# Binder mutations at the interface with a Paracoccus TIGR02588 family protein

The target was a TIGR02588 family protein from Paracoccus.

Target sequence: MMRNAEEYGGKGSERPAVEWIFGLMSGCGVLALMAYLGYQALFSSSRPPELVVSVIGVEQADGASIATFEIANHGDRAAAAVSVLAGTKVSETAWRRVEFDYVAPRSVRRGAIAFPAAILSGDVGIEIGGYTEP

Starting minibinder sequence: DGPYLVKAKLVAYSADKIPVLRDLYDWLKKNFPDRVKVEFEQPSENYAYLTIYAELTPENEEVFKRIIAVERDNPEINLDLILDPLPQ

Here is the predicted structure of the unmutated complex.
Amino acid sequence: MMRNAEEYGGKGSERPAVEWIFGLMSGCGVLALMAYLGYQALFSSSRPPELVVSVIGVEQADGASIATFEIANHGDRAAAAVSVLAGTKVSETAWRRVEFDYVAPRSVRRGAIAFPAAILSGDVGIEIGGYTEP
Amino acid sequence: DGPYLVKAKLVAYSADKIPVLRDLYDWLKKNFPDRVKVEFEQPSENYAYLTIYAELTPENEEVFKRIIAVERDNPEINLDLILDPLPQ
Repeated sequence: MMRNAEEYGGKGSERPAVEWIFGLMSGCGVLALMAYLGYQALFSSSRPPELVVSVIGVEQADGASIATFEIANHGDRAAAAVSVLAGTKVSETAWRRVEFDYVAPRSVRRGAIAFPAAILSGDVGIEIGGYTEP
Repeated sequence: DGPYLVKAKLVAYSADKIPVLRDLYDWLKKNFPDRVKVEFEQPSENYAYLTIYAELTPENEEVFKRIIAVERDNPEINLDLILDPLPQ
């Protein structure tokens, strides 16, 4: 009999089977299962923040350049006090900073930085400066 | 993508630039009291910041042009912008 993995996410209800299974197991088995599930919920499978930042585009406005960027958190935990640093590759002068208070798990936020000069999109350097875990 | 709510934050690290932020605050309060939310805070004598919330729409173009001009004319003031989509 073929059991295919494509259906594993759509399981039916645990109607009577769950109840009688617990009735057949000893009390120690039930406690062990509950401890295991509680441990898994508290300590398993939580990936730390995975922050990726990228420049979306650069617009010119009144002799200034506005670089728009996105920061994505591909991890399972939120990142707080996320610092994004941006500068121009044609000059090593002052880096600009954007701080996001919070980037939720599996989310994307958007920001922008103004440079007081005409800058091409290829000249923008951007990186994650740091974060904390809340 | 829908329209964005922009949170712009300008930070002054010296007393001589704080009036620049206060003038921008006053101008926004006078000219855009219903469309722009502004908050001015000065935690110390030499440190202040102005936070501006405005939707990214053509009606608010003058607001963003002024913010960018302030930054252009005062590069030591830090300007950052966060763009959050409005619910749709």

All structures and changes in binding described here were predicted by computation, and none was checked experimentally.

## 1. D80Y and L81D

The first mutant combined D80Y and L81D, and predicted binding was weaker than for the starting design, its parent. Both positions lay on binder strand 4, where D80 had rested against target V98, and L81 had packed against target A112 while sharing a backbone hydrogen bond with it.

The mutant could not be placed reliably on the target, so its contacts were unknown. Putting a charge beside a nonpolar alanine may have been costly, but the bulky tyrosine could also have contributed.

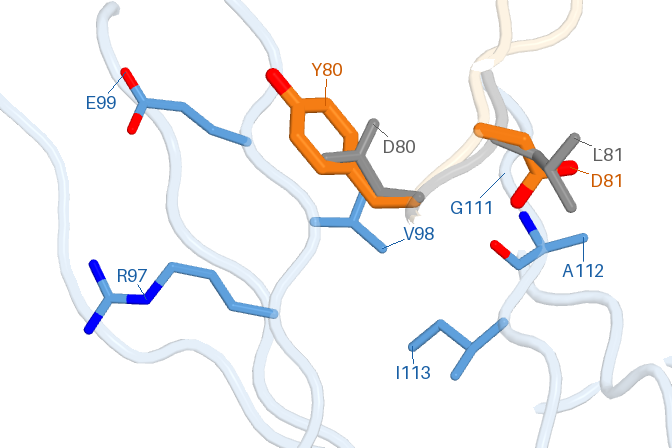
D80Y and L81D overlaid on the parent's pose near target V98 and A112, with old side chains in gray, new ones in orange and target residues in blue. In every panel, a dashed line is a polar contact in that particular model; a bond that most other predictions lack is treated as absent in the text.

## 2. Y4S and E71R

Pairing Y4S with E71R gave a predicted loss. In the parent, Y4 on strand 1 lay against target R110 and hydrogen-bonded to it, while E71 on helix 2 formed a salt bridge with target R96.

No dependable model of the complex emerged. Serine has far less reach than tyrosine, and an arginine at binder position 71 might repel target R96, so either mutation could have been responsible.

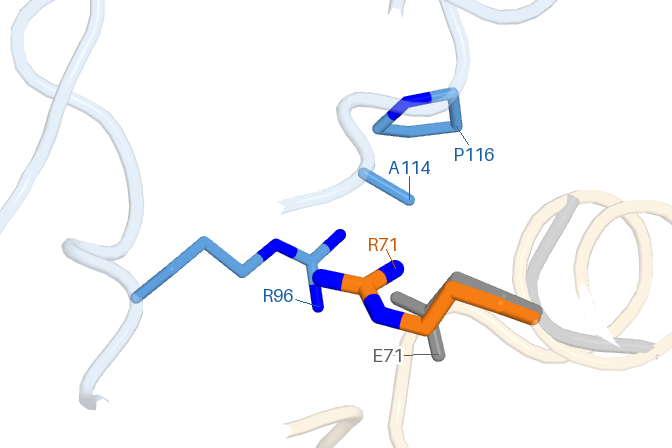
E71R superimposed on the parent's pose, with target R96, A114 and P116.

## 3. I68R and I82T

Together, I68R and I82T were expected to reduce affinity. Both replaced residues that made hydrophobic contacts: I68 on binder helix 2 with target I66, and I82 on strand 4 with target F100.

The mutant's binding mode was uncertain. A charged arginine and a smaller, more polar threonine would plausibly suit those nonpolar partners less well, though their effects could not be separated.

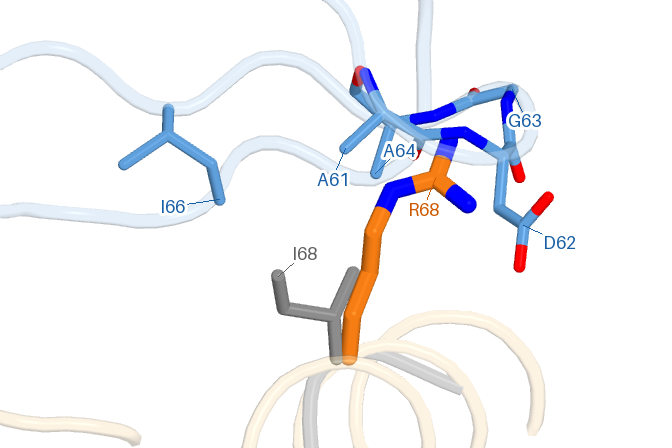
I68R laid onto the parent's pose, near target A61, D62 and I66.

## 4. L79A

The single mutation L79A was predicted to impair binding. The parent's L79, on strand 4, sat against target A114.

With alanine there, the binder had no well-defined position on the target. Since target A114 offers only a methyl group, a second methyl was probably too little to fill the space between the chains.

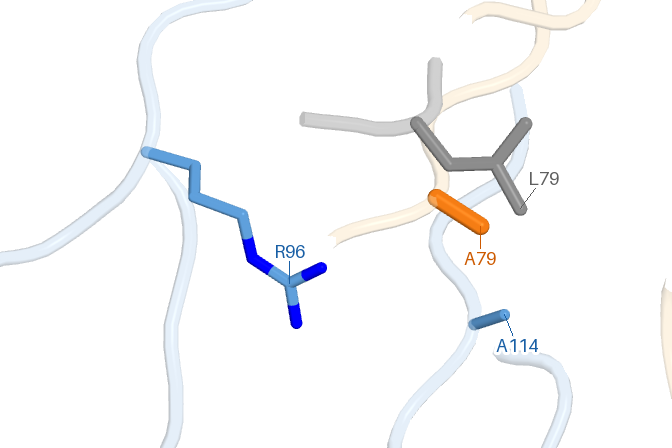
L79A shown with target R96 and A114.

## 5. I82V and D84W

With I82V and D84W, both on binder strand 4, predicted binding was weaker. I82 had contacted target F100, and D84 had made a salt bridge with target R109.

The model was too uncertain to show what replaced these contacts. Tryptophan cannot form the salt bridge, and valine offers an aromatic ring less surface than isoleucine does, so both were reasonable suspects.

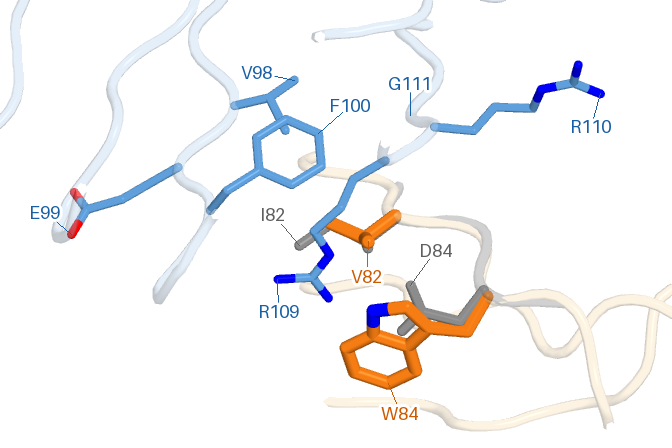
I82V and D84W overlaid on the parent's pose, with target V98, F100 and R109.

## 6. L83F

On its own, L83F produced a predicted loss. L83 on binder strand 4 had shared a backbone hydrogen bond with target R110 and lain across target R110 and G111.

Phenylalanine kept the position hydrophobic, yet no reliable bound arrangement was found. The contacts did not explain why the ring fared worse in this parent.

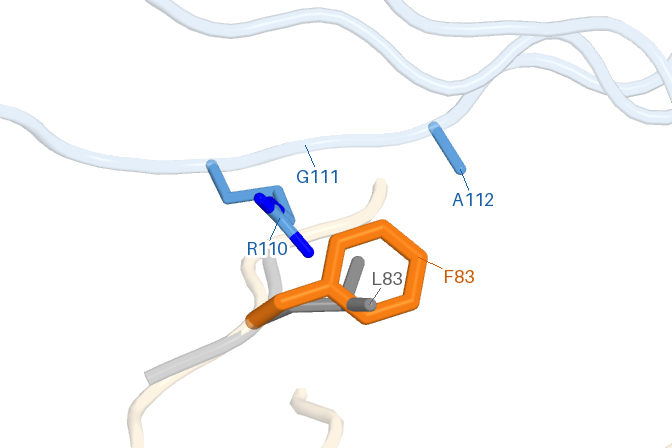
L83F placed on the parent's pose beside target R110, G111 and A112.

## 7. D80S and D84E

The combination of D80S and D84E was predicted to impair binding. On the parent's strand 4, D80 touched target V98 and D84 paired with target R109.

Serine removed one negative charge, while glutamate held the other a methylene farther from the backbone. The extra length may have suited the salt bridge poorly, but without a trustworthy structure or separate mutations in this parent, that remained a guess.

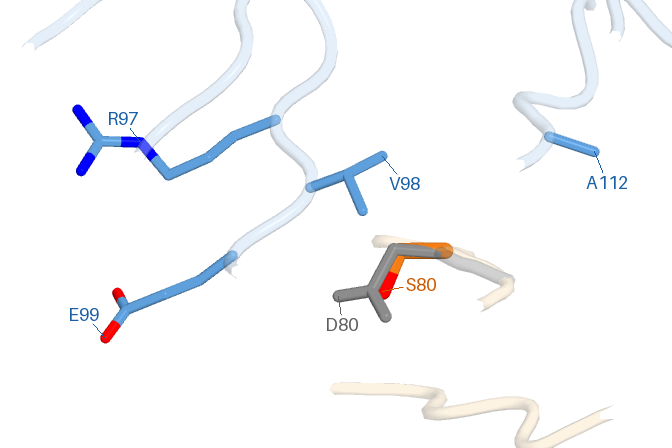
D80S superimposed on the parent's pose, with target R97, V98, E99 and A112.

## 8. Y4W and P75D

A predicted loss followed from Y4W and P75D. Y4 on binder strand 1 had both packed against and hydrogen-bonded to target R110. P75, in a binder loop, had leaned on target P116 and made a hydrogen bond from its backbone to target R96.

The new contacts could not be assigned. Tryptophan lacks the tyrosine hydroxyl, and aspartate gives up both the nonpolar ring and the backbone restraint of proline, any of which might have mattered.

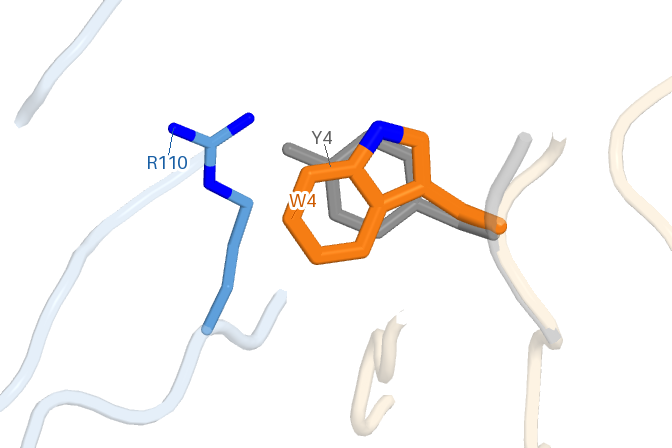
Y4W laid onto the parent's pose next to target R110.

## 9. L83M

L83M was expected to reduce affinity, so the starting design remained the parent. The leucine on binder strand 4 had covered target R110 and G111, with its backbone bonded to that of R110.

How the methionine mutant sat on the target was unresolved. A more flexible side chain costs more to hold in place, which was one possible explanation.

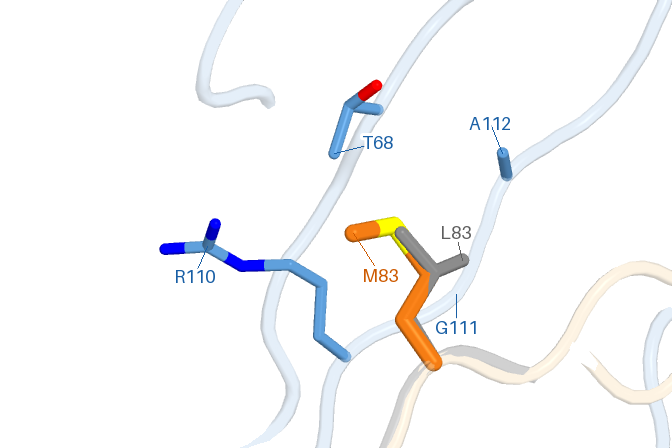
L83M overlaid on the parent's pose, with target R110, G111 and A112.

## 10. E71A and L79V

E71A with L79V gave a large predicted gain, and this mutant became the parent. On binder helix 2, the salt bridge from E71 to target R96 disappeared, and A71 only grazed target A114 and P116. On strand 4, V79 kept the packing against target A114 and added a backbone-to-backbone hydrogen bond with it.

Valine is β-branched and favors an extended backbone, so it may have let the two strands pair more fully while supplying bulk that alanine lacked in mutant 4. The smaller residue at binder position 71 may also have made room. Neither mutation was tested alone, but the salt bridge was evidently dispensable in this combination.

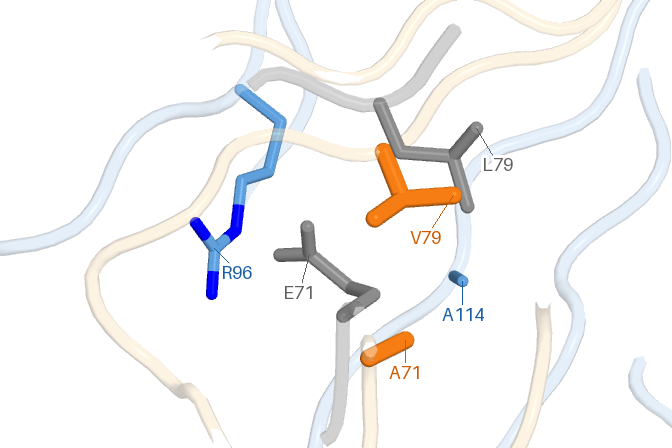
L79V and E71A shown with target R96 and A114.

## 11. I82F and D84W

Adding I82F and D84W to the new parent made predicted binding much weaker. In that parent, I82 on strand 4 contacted both V98 and F100 of the target, and D84 still paired with target R109.

The mutant had no convincing placement. Phenylalanine may have been too large for the site, and tryptophan removed the charge facing the arginine. Both mutants containing D84W had now lost ground, although each also altered binder position 82.

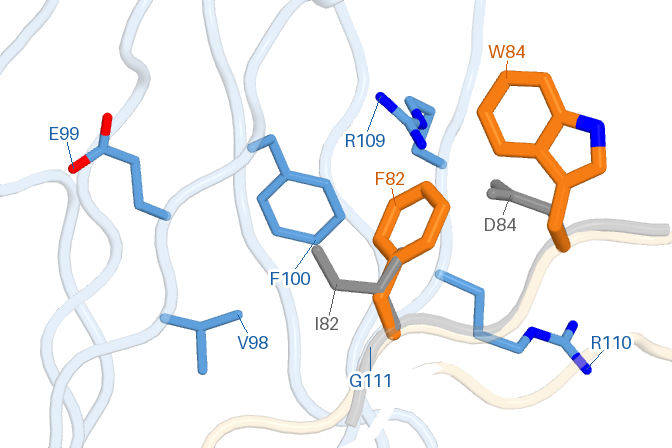
I82F and D84W superimposed on the parent's pose, near target V98, F100 and R109.

## 12. D80S

By itself, D80S was predicted to improve binding, and it was carried forward. S80 on binder strand 4 packed against target V98, as the aspartate had. Nearby, binder N78 regained a hydrogen bond to the backbone of target R97, present in the starting design but missing in the parent.

A small neutral side chain is probably easier to bury against valine than a carboxylate. The same mutation had been part of the predicted loss in mutant 7, which cast suspicion on D84E, although the parents also differed.

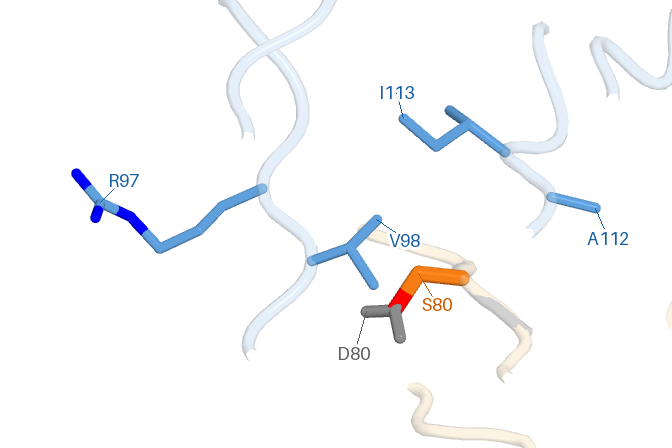
D80S shown with target R97, V98, A112 and I113.

## 13. L81Y and L83F

The pair L81Y and L83F was expected to enhance affinity, and both mutations joined the parent. On binder strand 4, Y81 retained the packing and backbone hydrogen bond with target A112. F83 kept the backbone bond to target R110 and the packing against R110 and G111, and also reached target A112.

Glycine and alanine leave a flat patch on a strand, which aromatic rings may cover better than leucines do. However, L83F alone had given a predicted loss in mutant 6. Its effect may have depended on Y81 or on the mutations retained since then, or the tyrosine may have supplied the gain.

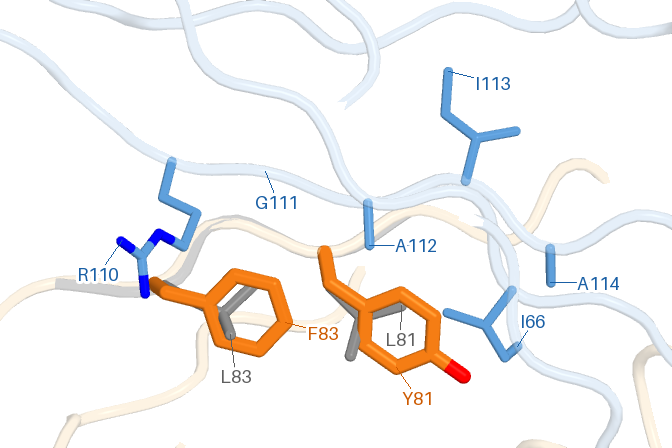
L83F and L81Y shown with target I66, R110, G111 and A112.

## 14. W27Y and Y81F

W27Y and Y81F left predicted binding essentially unchanged, and the parent was kept. Position 27 on binder helix 1 made no consistent target contact as either residue. On strand 4, F81 reproduced the tyrosine's packing and backbone bond with target A112, while binder I68 picked up a contact with target I66.

The hydroxyl of binder Y81 therefore seemed to contribute little, unless the two mutations offset each other.

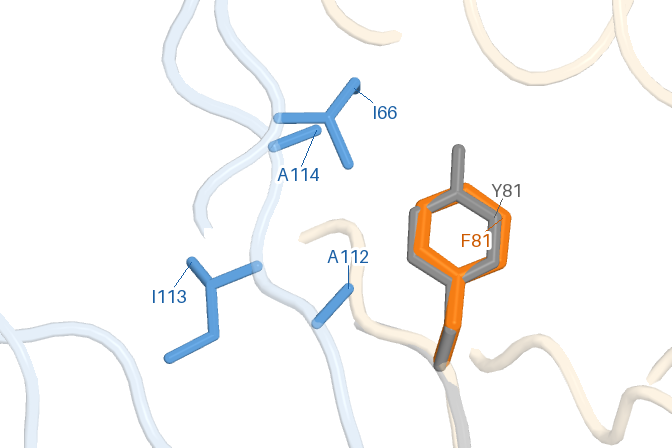
Y81F shown with target I66, A112, I113 and A114.

## 15. P75W and V79I

The mutant carrying P75W and V79I showed a large predicted loss. W75 in the binder loop still touched target P116 and bonded through its backbone to target R96. I79 on strand 4 likewise kept the packing and backbone bond with target A114. Between them, however, binder N78 lost its hydrogen bond to the backbone of target R97.

The extra bulk, or the loss of proline's rigidity, may have shifted this segment. That reading fit the other results at these positions, where proline and valine belonged to the better designs, but the cause could not be pinned on either mutation.

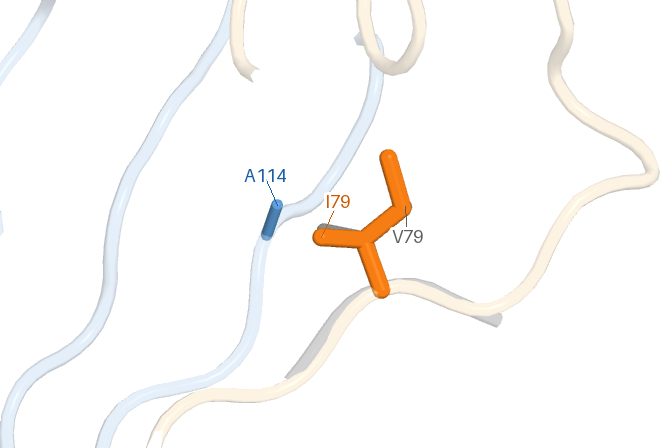
V79I shown beside target A114.

## 16. I68K and D84E

I68K with D84E was predicted to impair binding severely, and the parent stayed as it was. On binder helix 2, I68 had contacted target A61, whereas K68 lay against target I66. Binder R72, a turn away, lost its hydrogen bond to the backbone of target D62 and its packing against target D62 and G63. On strand 4, E84 preserved the salt bridge with target R109.

Lysine may have displaced the helix and pulled R72 away from the target loop. Glutamate could not be cleared, though, since both mutants containing D84E ranked below their parents.

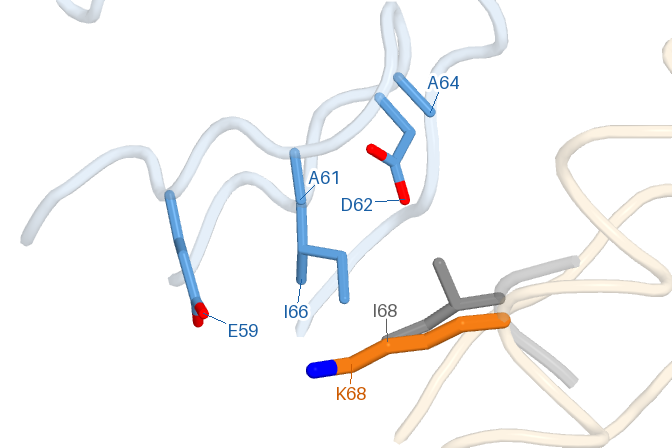
I68K shown with target A61, D62 and I66.

## The best design and what the predictions favored

Mutant 13 was the best design overall. It carried E71A, L79V, D80S, L81Y and L83F, its interface was modelled with confidence, and its predicted binding was much stronger than that of the starting design.

Final sequence: DGPYLVKAKLVAYSADKIPVLRDLYDWLKKNFPDRVKVEFEQPSENYAYLTIYAELTPENEEVFKRIIAVARDNPEINVSYIFDPLPQ

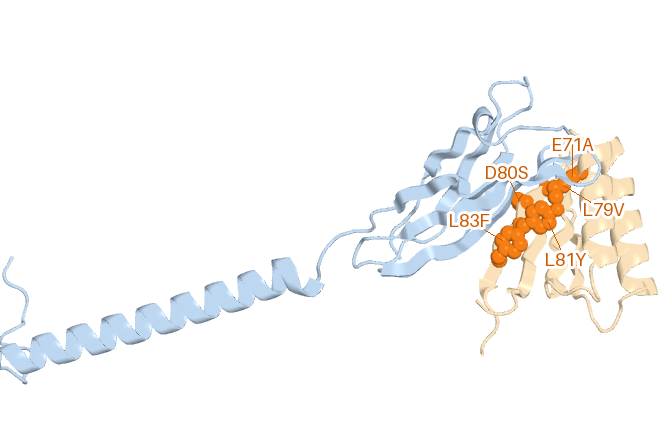
The final complex, with the target in pale blue, the binder in pale orange and the side chains that differ from the start as orange spheres.

The predictions favored an interface built on strand pairing, with binder positions 79, 81 and 83 making backbone hydrogen bonds to target A114, A112 and R110, respectively. The best combination had valine at 79 together with alanine at 71, and in that setting aromatic rings at 81 and 83 were preferred as a pair. Tyrosine and phenylalanine appeared similarly suitable at 81.

On the other face of the binder strand, the predictions favored a small neutral serine at 80 against target V98, isoleucine at 82 against target V98 and F100, and aspartate at 84 opposite target R109. Around this core, binder P75, I77 and N78 engaged target R96, R97 and P116, while the hydrophobic I68 met target A61 and R72 formed a salt bridge with target D62.

The changes to avoid, according to the predictions, were charged residues at binder positions 68 and 81, replacement of P75 or I82, a side chain smaller or larger than valine at 79, and glutamate or tryptophan at 84. Most of these came from double mutants, so they were weaker evidence about any one residue. D80S and L83F each appeared in both a predicted loss and a predicted gain, so a mutation was best judged together with its parent and its partners.